# Mutating an antibody Fv against a PemK family regulator

The target was a PemK family transcriptional regulator: MLRGEVWWAEMPLPAGRRPVLLLSRNSAYKVRTSVTVALITRTVRGIPVEVPLGRDDAMPENCVVNLDNILTIPRSKLIERITELSPSKMGAVAKAVIFALDLEI

The starting Fv (H: heavy chain, L: light chain, each numbered sequentially) was: VH: EVQLVQSGAEVKKPGASVKVSCKASGYTFTSYAMHWVRQAPGQGLEWIGGIFPKKGTAKYRQKFQGRVTMTADTSTSTVYMELSSLRSEDTAVYYCARDNDDETDNRSAVGFGVWGQGTLVTVSS VL: DVQVTQSPSSLSASVGDRVTITCRSSHSLRLFSGGNALSWYLHKPGKAPQLLIYEASNRASGVPDRFSGSGSGTDFTLTISSLQPEDFATYYCMQSYRLPETFGQGTKVEIK

The predicted pose of the binder on its target:
Amino acid sequence: MLRGEVWWAEMPLPAGRRPVLLLSRNSAYKVRTSVTVALITRTVRGIPVEVPLGRDDAMPENCVVNLDNILTIPRSKLIERITELSPSKMGAVAKAVIFALDLEI
Amino acid sequence: EVQLVQSGAEVKKPGASVKVSCKASGYTFTSYAMHWVRQAPGQGLEWIGGIFPKKGTAKYRQKFQGRVTMTADTSTSTVYMELSSLRSEDTAVYYCARDNDDETDNRSAVGFGVWGQGTLVTVSS
Amino acid sequence: DVQVTQSPSSLSASVGDRVTITCRSSHSLRLFSGGNALSWYLHKPGKAPQLLIYEASNRASGVPDRFSGSGSGTDFTLTISSLQPEDFATYYCMQSYRLPETFGQGTKVEIK
Repeated sequence: MLRGEVWWAEMPLPAGRRPVLLLSRNSAYKVRTSVTVALITRTVRGIPVEVPLGRDDAMPENCVVNLDNILTIPRSKLIERITELSPSKMGAVAKAVIFALDLEI
Repeated sequence: EVQLVQSGAEVKKPGASVKVSCKASGYTFTSYAMHWVRQAPGQGLEWIGGIFPKKGTAKYRQKFQGRVTMTADTSTSTVYMELSSLRSEDTAVYYCARDNDDETDNRSAVGFGVWGQGTLVTVSS
Repeated sequence: DVQVTQSPSSLSASVGDRVTITCRSSHSLRLFSGGNALSWYLHKPGKAPQLLIYEASNRASGVPDRFSGSGSGTDFTLTISSLQPEDFATYYCMQSYRLPETFGQGTKVEIK
């Protein structure tokens, strides 16, 4: 498990299986029992908190990472890795996080 | 009308390279991925790779990694596939195919709906 | 890599027959949207392949009603309800869940 990987996660019912983007720093996956993720959805609003993903990211379908949907889940809920995002795509994710959380850096 | 028109048949010697073109028309070229699929004599269909024109990225099947390069020219709406270090096993009909999944739309996986006419590449000594 | 395997490899049939071809995937093809990343193609010698079915069950534009697809997860079926003379061809399933895209080995449908 590394930051920037996309995984199937078992979310509490009624949500069930959902794809999530791993956001925690790489060192956290070795030692922590929970991890911070962003949800991936098909709903597109075209706003700065959304990062598009598609077949060129090795996703099975077109979708978006929505950085307004950040949560912490048990590490044990991560089922299977789907892909790993490029450094360029993770740069876009970082900008979306900055915007979504109103960070001053 | 959506059309894919490929370059003509090629005869090559082992160790050479071949570059096949696929000219697209009738749709927004940058909105759809283009894939390459081949069929060797007596064999089934084999996916080689795809190019995703919005960012210009390409993905290849591992067995072709290092021998294949896919590029797109948005000014001419043309995709190219170059295969190097040719072997007799590379003798096949090569097809370009458009993925019907619109990268700018939220439609799900919709298959390869439009195909080029095919390009025969013969590798013989 | 995700593998898909077709059965049978070939079959003989007459015009008017019901034909069933199966495709089995080594990995679930279920999308979080509820669809399945499986498509079916018809291929005749000297012609480009033709898309018949996408997302396991959706008929492509211009494809006759006699063609239908069903299944989910790992097990999929293409059915031709009443075989016509133009349907003698080789049929392929393809998974698009994970790169590389992979095709089944093909099922040749021949005239009896």

All structures and binding outcomes below were computed, and none was measured.

## Trial 1: H:p.Arg107Tyr

H:Arg107, in CDR-H3, only grazed target Asn62. In the prediction, changing it to tyrosine appeared to compromise binding. The variant could not be placed confidently on the target, and the arginine's faint contact did not explain the loss.

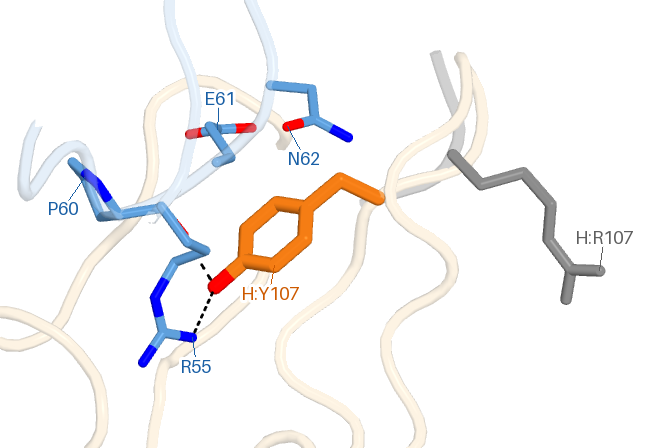
H:p.Arg107Tyr with target Arg55, Pro60, Glu61 and Asn62, showing the old side chain in gray, the new in orange and target residues in blue. Only one of the repeated predictions is pictured each time, with dashes for its possible hydrogen bonds; the text follows the consensus of the predictions, so the two can differ.

## Trial 2: H:p.Glu103Tyr

H:Glu103, in the same loop, also just brushed target Asn62. Tyrosine here: a worse predicted binder than the start. No reliable bound structure emerged, so the cause stayed open.

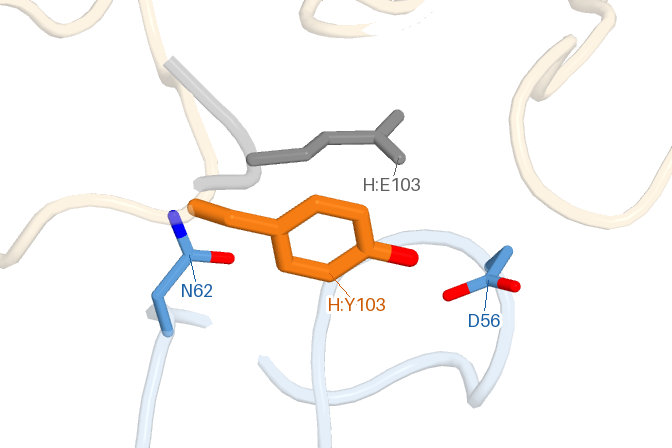
H:p.Glu103Tyr laid onto the earlier design's pose, with target Asp56 and Asn62.

## Trial 3: L:p.Ser33Lys

L:Ser33, in CDR-L1, rested against target Arg42 and hydrogen-bonded to target Glu61. Lysine, when compared with the starting serine, produced looser predicted binding. Its pose was uncertain, but a long, positive side chain may have been too large for the spot and unwelcome beside an arginine.

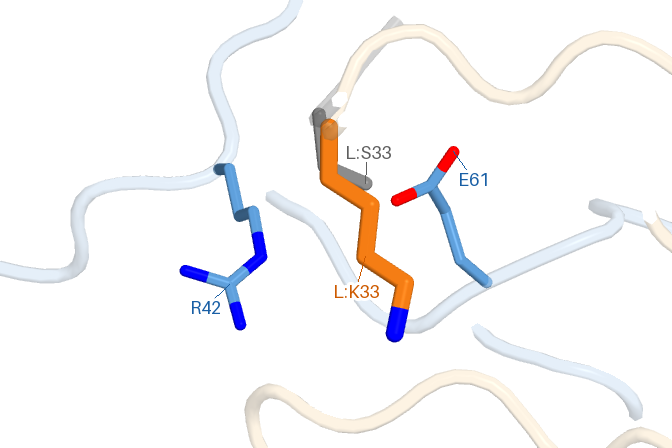
L:p.Ser33Lys with target Arg42 and Glu61.

## Trial 4: H:p.Asn106Thr

H:Asn106, in CDR-H3, made a backbone hydrogen bond with target Arg42. Against the start, the threonine variant lost on predicted affinity. The modelled complex was unreliable, though a beta-branched residue could plausibly have disturbed the loop's shape. The starting Fv remained the working design.

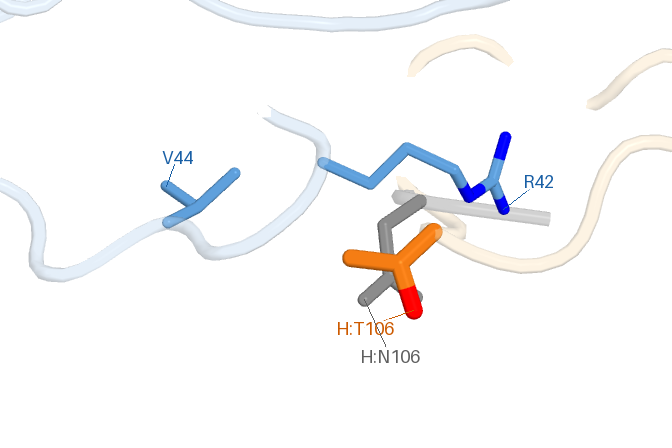
H:p.Asn106Thr with target Arg42 and Val44.

## Trial 5: L:p.Leu99Phe

L:Leu99, in CDR-L3, scarcely reached target Arg55. According to the model, phenylalanine appeared to boost binding greatly, and it entered the working design.

The ring lay against target Arg55 and Ala58. Elsewhere, L:Phe32 gained contact with target Ile40, while H:Asp99 lost its salt bridge to target Arg55. Aromatic rings pack well against arginine, and this one probably filled space that leucine had left open.

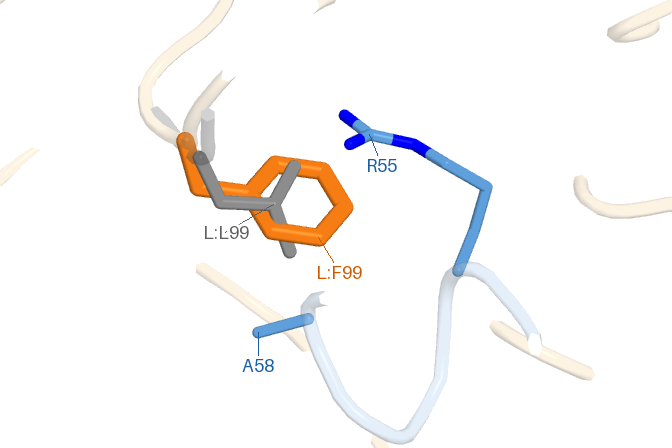
L:p.Leu99Phe with target Arg55 and Ala58.

## Trial 6: L:p.Glu101Asp

L:Glu101, in CDR-L3, formed a salt bridge with target Arg55. The shorter aspartate: essentially no change in predicted binding, so glutamate stayed.

Aspartate kept the bridge, suggesting that either acid could serve. H:Asp99 regained its own bridge to target Arg55 and H:Asn106 met target Val44, while L:Phe32 left target Ile40.

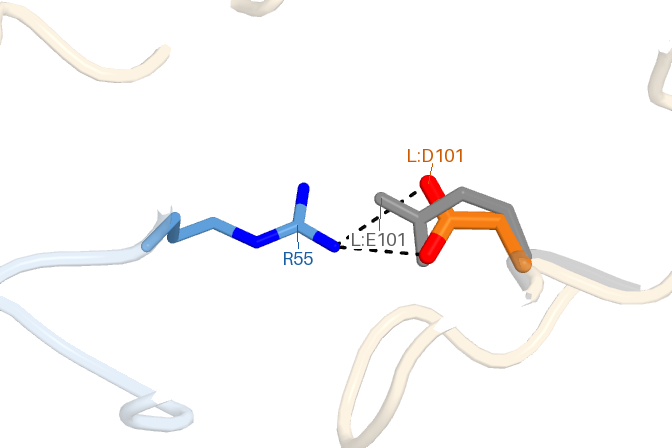
L:p.Glu101Asp with target Arg55.

## Trial 7: H:p.Asp101Met

H:Asp101, in CDR-H3, had hydrogen-bonded to target Asn62 at the start but now only skimmed target Arg55. Methionine, when compared with the working design, produced tighter predicted binding and was carried forward.

It packed against target Arg55, Glu61 and Asn62, although contacts between H:Ser108 and target Glu61 and between L:Phe32 and target Thr41 disappeared. A flexible, neutral side chain likely covered this surface better and avoided putting an acid near target Glu61.

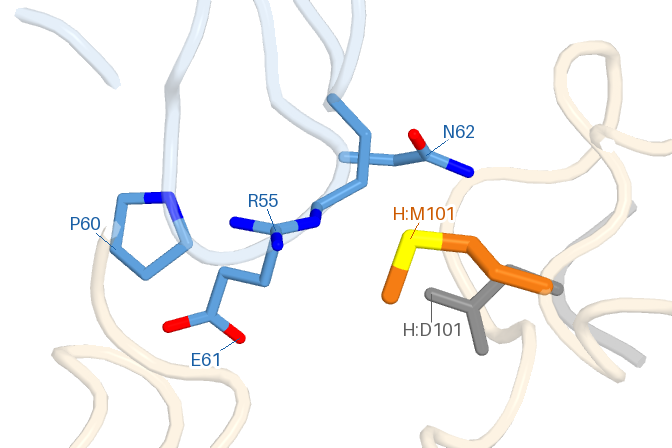
H:p.Asp101Met with target Arg55, Pro60, Glu61 and Asn62.

## Trial 8: L:p.Phe32Leu

L:Phe32, in CDR-L1, nestled among target Trp8, Pro19, Arg42, Met59, Glu61 and Cys63, with a backbone hydrogen bond to that glutamate. Against the working design, the leucine variant roughly tied on predicted affinity and was not adopted.

Leucine kept the backbone bond and touched target Arg18, Pro19, Thr41 and Arg42. L:His27 gained packing against target Glu80, while L:Ser33 lost a hydrogen bond to target Glu61. This patch apparently accepted a hydrophobic side chain without a ring.

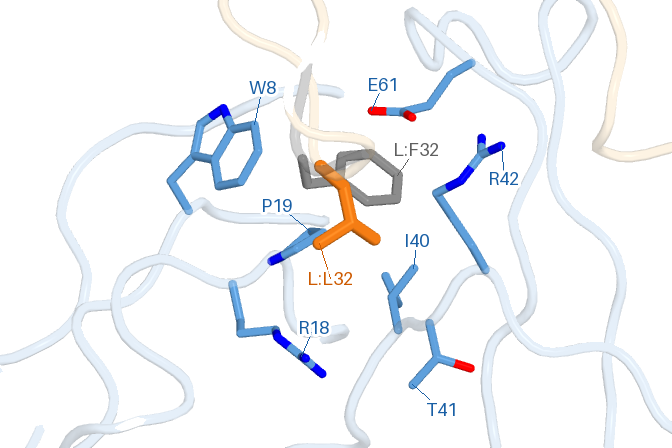
L:p.Phe32Leu with target Trp8, Arg18, Pro19, Ile40, Thr41, Arg42 and Glu61.

## Trial 9: L:p.Tyr97Asp

L:Tyr97, in CDR-L3, hydrogen-bonded to target Trp8 and leaned on target Pro60. In the prediction, aspartate appeared to compromise binding severely. There was no trustworthy pose to inspect, but a short acid would probably neither reach the tryptophan nor cover the proline as the ring had.

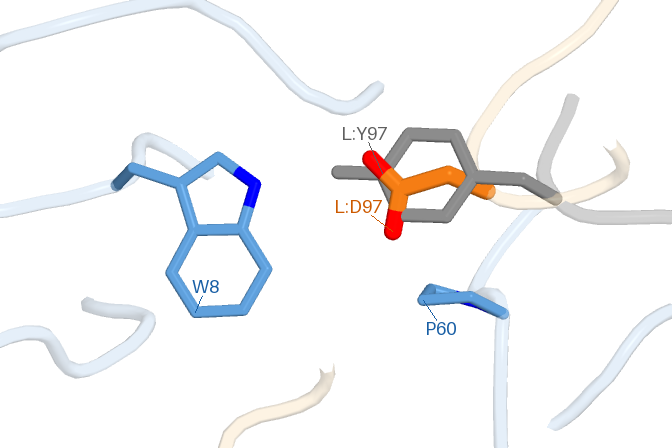
L:p.Tyr97Asp with target Trp8 and Pro60.

## Trial 10: H:p.Phe52Ile

H:Phe52, in CDR-H2, lay across target Arg55 and Asp56. Isoleucine in its place: a far worse predicted binder.

Of those two contacts, only the one with target Asp56 survived. H:Glu103 no longer sat near that aspartate's like charge, but any relief was apparently outweighed by losing the ring against the arginine.

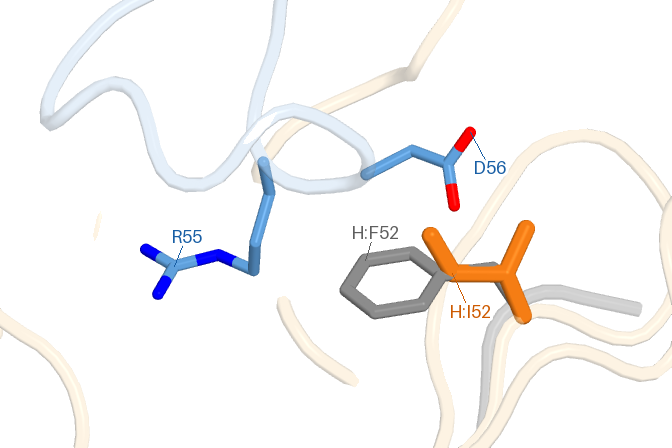
H:p.Phe52Ile with target Arg55 and Asp56.

## Trial 11: H:p.Val110Thr

H:Val110, in CDR-H3, had no consistent contact with the target. Threonine, when compared with the working design, produced tighter modelled binding and was kept.

It made only glancing contact with target Arg55, too little to explain the gain. A hydroxyl on a similarly shaped side chain may simply have suited the charged surroundings.

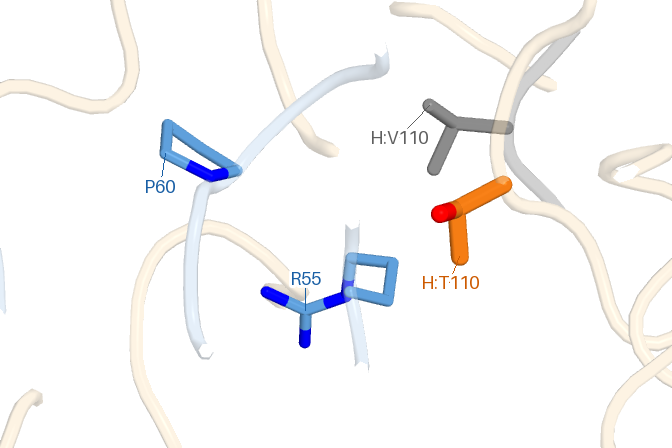
H:p.Val110Thr with target Arg55 and Pro60.

## Trial 12: L:p.Phe99Val

L:Phe99, in CDR-L3, sat against target Arg55 and Ala58. Against the working design, the valine variant lost heavily on predicted affinity.

Valine hardly reached target Arg55. L:His27 also lost its hydrogen bond to target Glu80, and H:Glu103 was no longer close to target Asp56. With both leucine and valine well behind phenylalanine, this position seemed to need the ring's reach and flat face.

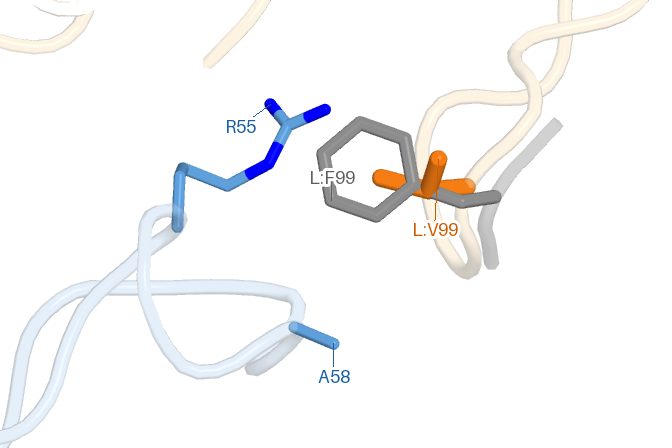
L:p.Phe99Val with target Arg55 and Ala58.

## Trial 13: H:p.Phe52Arg

H:Phe52 still covered target Arg55 and Asp56 from CDR-H2. According to the model, arginine appeared to compromise binding badly.

It packed against target Asp56 and formed a salt bridge with it, and H:Thr57 added a hydrogen bond to the same residue, which H:Glu103 no longer approached. However, the packing against target Arg55 vanished, and L:Phe99 lost target Ala58. As with isoleucine, uncovering target Arg55 was the likely cost, and new polar bonds did not repay it.

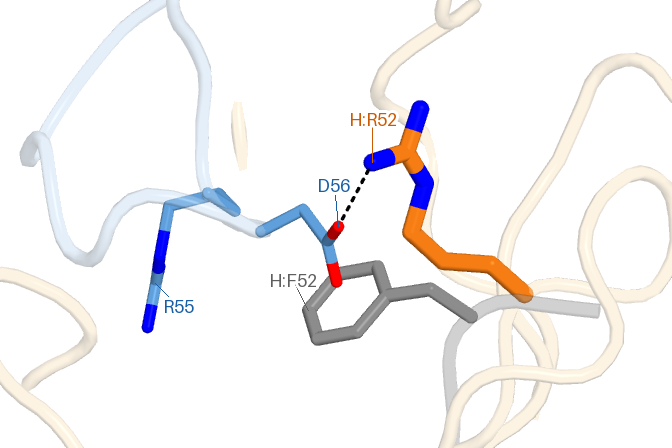
H:p.Phe52Arg with target Arg55 and Asp56.

## Trial 14: H:p.Asp105Leu

H:Asp105, in CDR-H3, made a backbone hydrogen bond to target Asn62. The mutation to leucine: a worse binder in the prediction.

The backbone bond persisted, but neighbouring H:Asn106 stopped packing against target Asn62. The effect may have been indirect, with aspartate helping to hold the loop in shape.

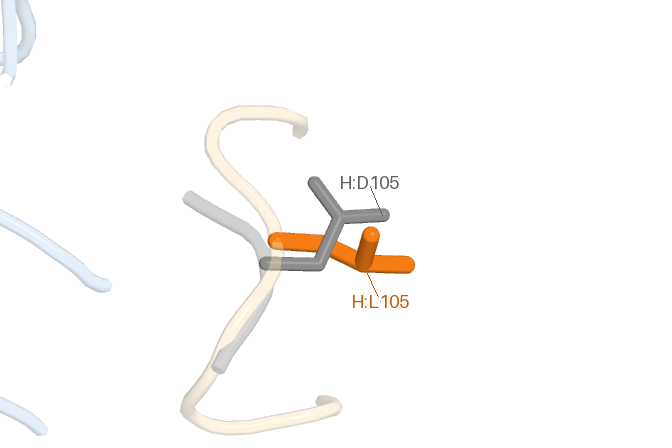
H:p.Asp105Leu, with no target residue close enough to be drawn.

## Trial 15: L:p.Leu31His

L:Leu31, in CDR-L1, pressed against target Pro60 and Glu61. Histidine, when compared with the working design, produced much looser predicted binding.

It touched the same residues, while H:Asn106 lost contact with target Val44. That hardly accounted for so large a drop, though a polar ring may have matched the proline less well than leucine did.

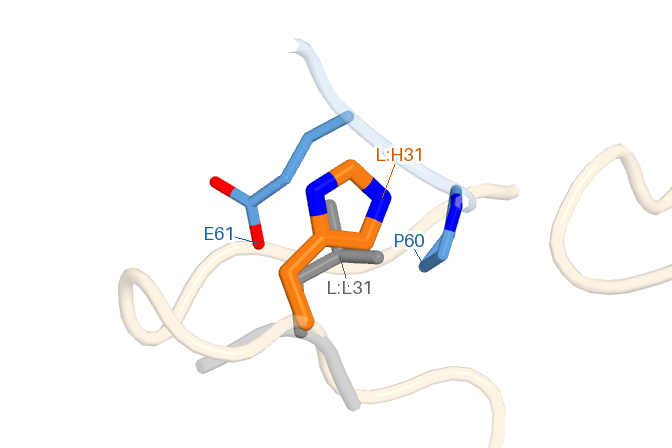
L:p.Leu31His with target Pro60 and Glu61.

## Trial 16: L:p.Arg98Leu

L:Arg98, in CDR-L3, formed a salt bridge with target Glu80. Against the working design, the leucine variant lost by a wide margin on computed affinity.

Leucine merely brushed target Ala58 and Ile82, and the hydrogen bond from L:His27 to target Glu80 went too. Depriving that glutamate of both partners probably drove the loss.

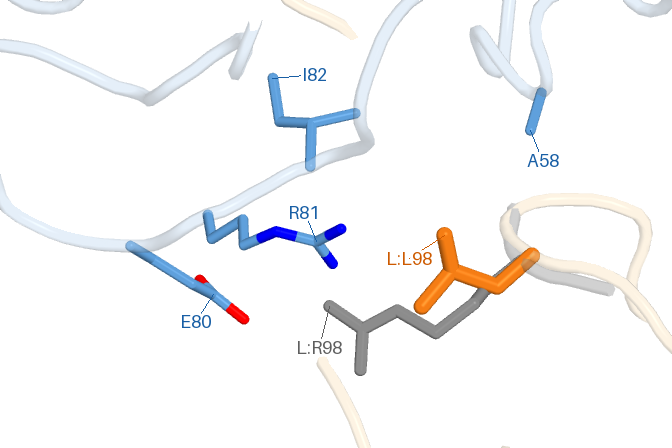
L:p.Arg98Leu with target Ala58, Glu80, Arg81 and Ile82.

## Trial 17: L:p.Ser33Asn

L:Ser33, in CDR-L1, touched target Arg42 and now held target Glu61 through both backbone and side-chain hydrogen bonds. In the prediction, asparagine appeared to compromise binding sharply.

It packed against both residues and still hydrogen-bonded to target Glu61, but the backbone bond was gone. Together with the lysine result, this suggested that larger side chains kept the loop from seating closely.

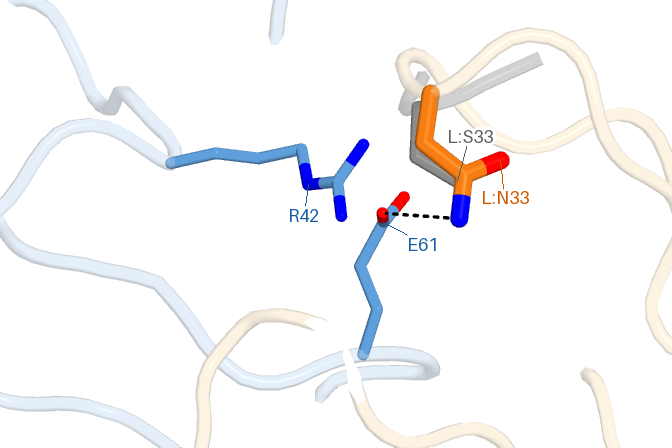
L:p.Ser33Asn with target Arg42 and Glu61.

## The final design and what the target favored

The best design came from trial 11 and carried L:p.Leu99Phe, H:p.Asp101Met and H:p.Val110Thr. It was predicted to bind far better than the start.

Its sequence was: VH: EVQLVQSGAEVKKPGASVKVSCKASGYTFTSYAMHWVRQAPGQGLEWIGGIFPKKGTAKYRQKFQGRVTMTADTSTSTVYMELSSLRSEDTAVYYCARDNMDETDNRSATGFGVWGQGTLVTVSS VL: DVQVTQSPSSLSASVGDRVTITCRSSHSLRLFSGGNALSWYLHKPGKAPQLLIYEASNRASGVPDRFSGSGSGTDFTLTISSLQPEDFATYYCMQSYRFPETFGQGTKVEIK

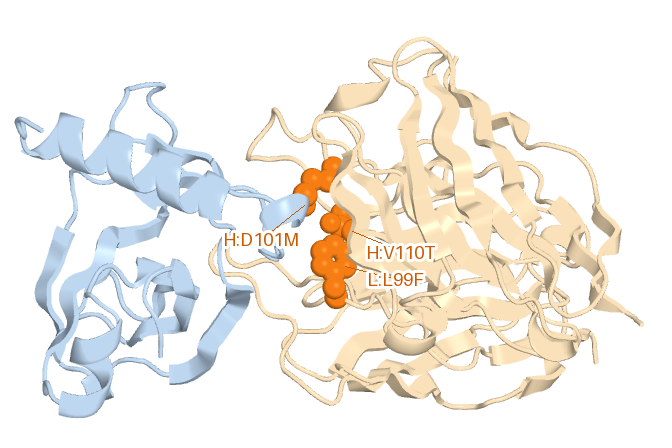
The whole final complex, with the target in pale blue, the binder in pale orange and side chains that differ from the start as orange spheres.

Above all, the predictions favored surrounding target Arg55, with aromatic rings at H:Phe52 and L:Phe99, a flexible neutral side chain at H:Met101, and an acid at L:Glu101, where aspartate did about as well. Polar H:Thr110 helped nearby, for less clear reasons.

Around target Trp8, Pro60 and Glu61, they favored aromatic, hydrogen-bonding L:Tyr97, aliphatic L:Leu31, small L:Ser33, and hydrophobic L:Phe32, for which leucine could stand in. Target Glu80 was better served by positively charged L:Arg98 than by leucine.

They argued against giving up the rings beside target Arg55, even for a new salt bridge, against enlarging L:Ser33, and against histidine at L:Leu31 or an acid at L:Tyr97. They also disfavored the replacements tried at H:Glu103, H:Asp105, H:Asn106 and H:Arg107, so faint or backbone contacts did not mark those polar CDR-H3 residues as free to change.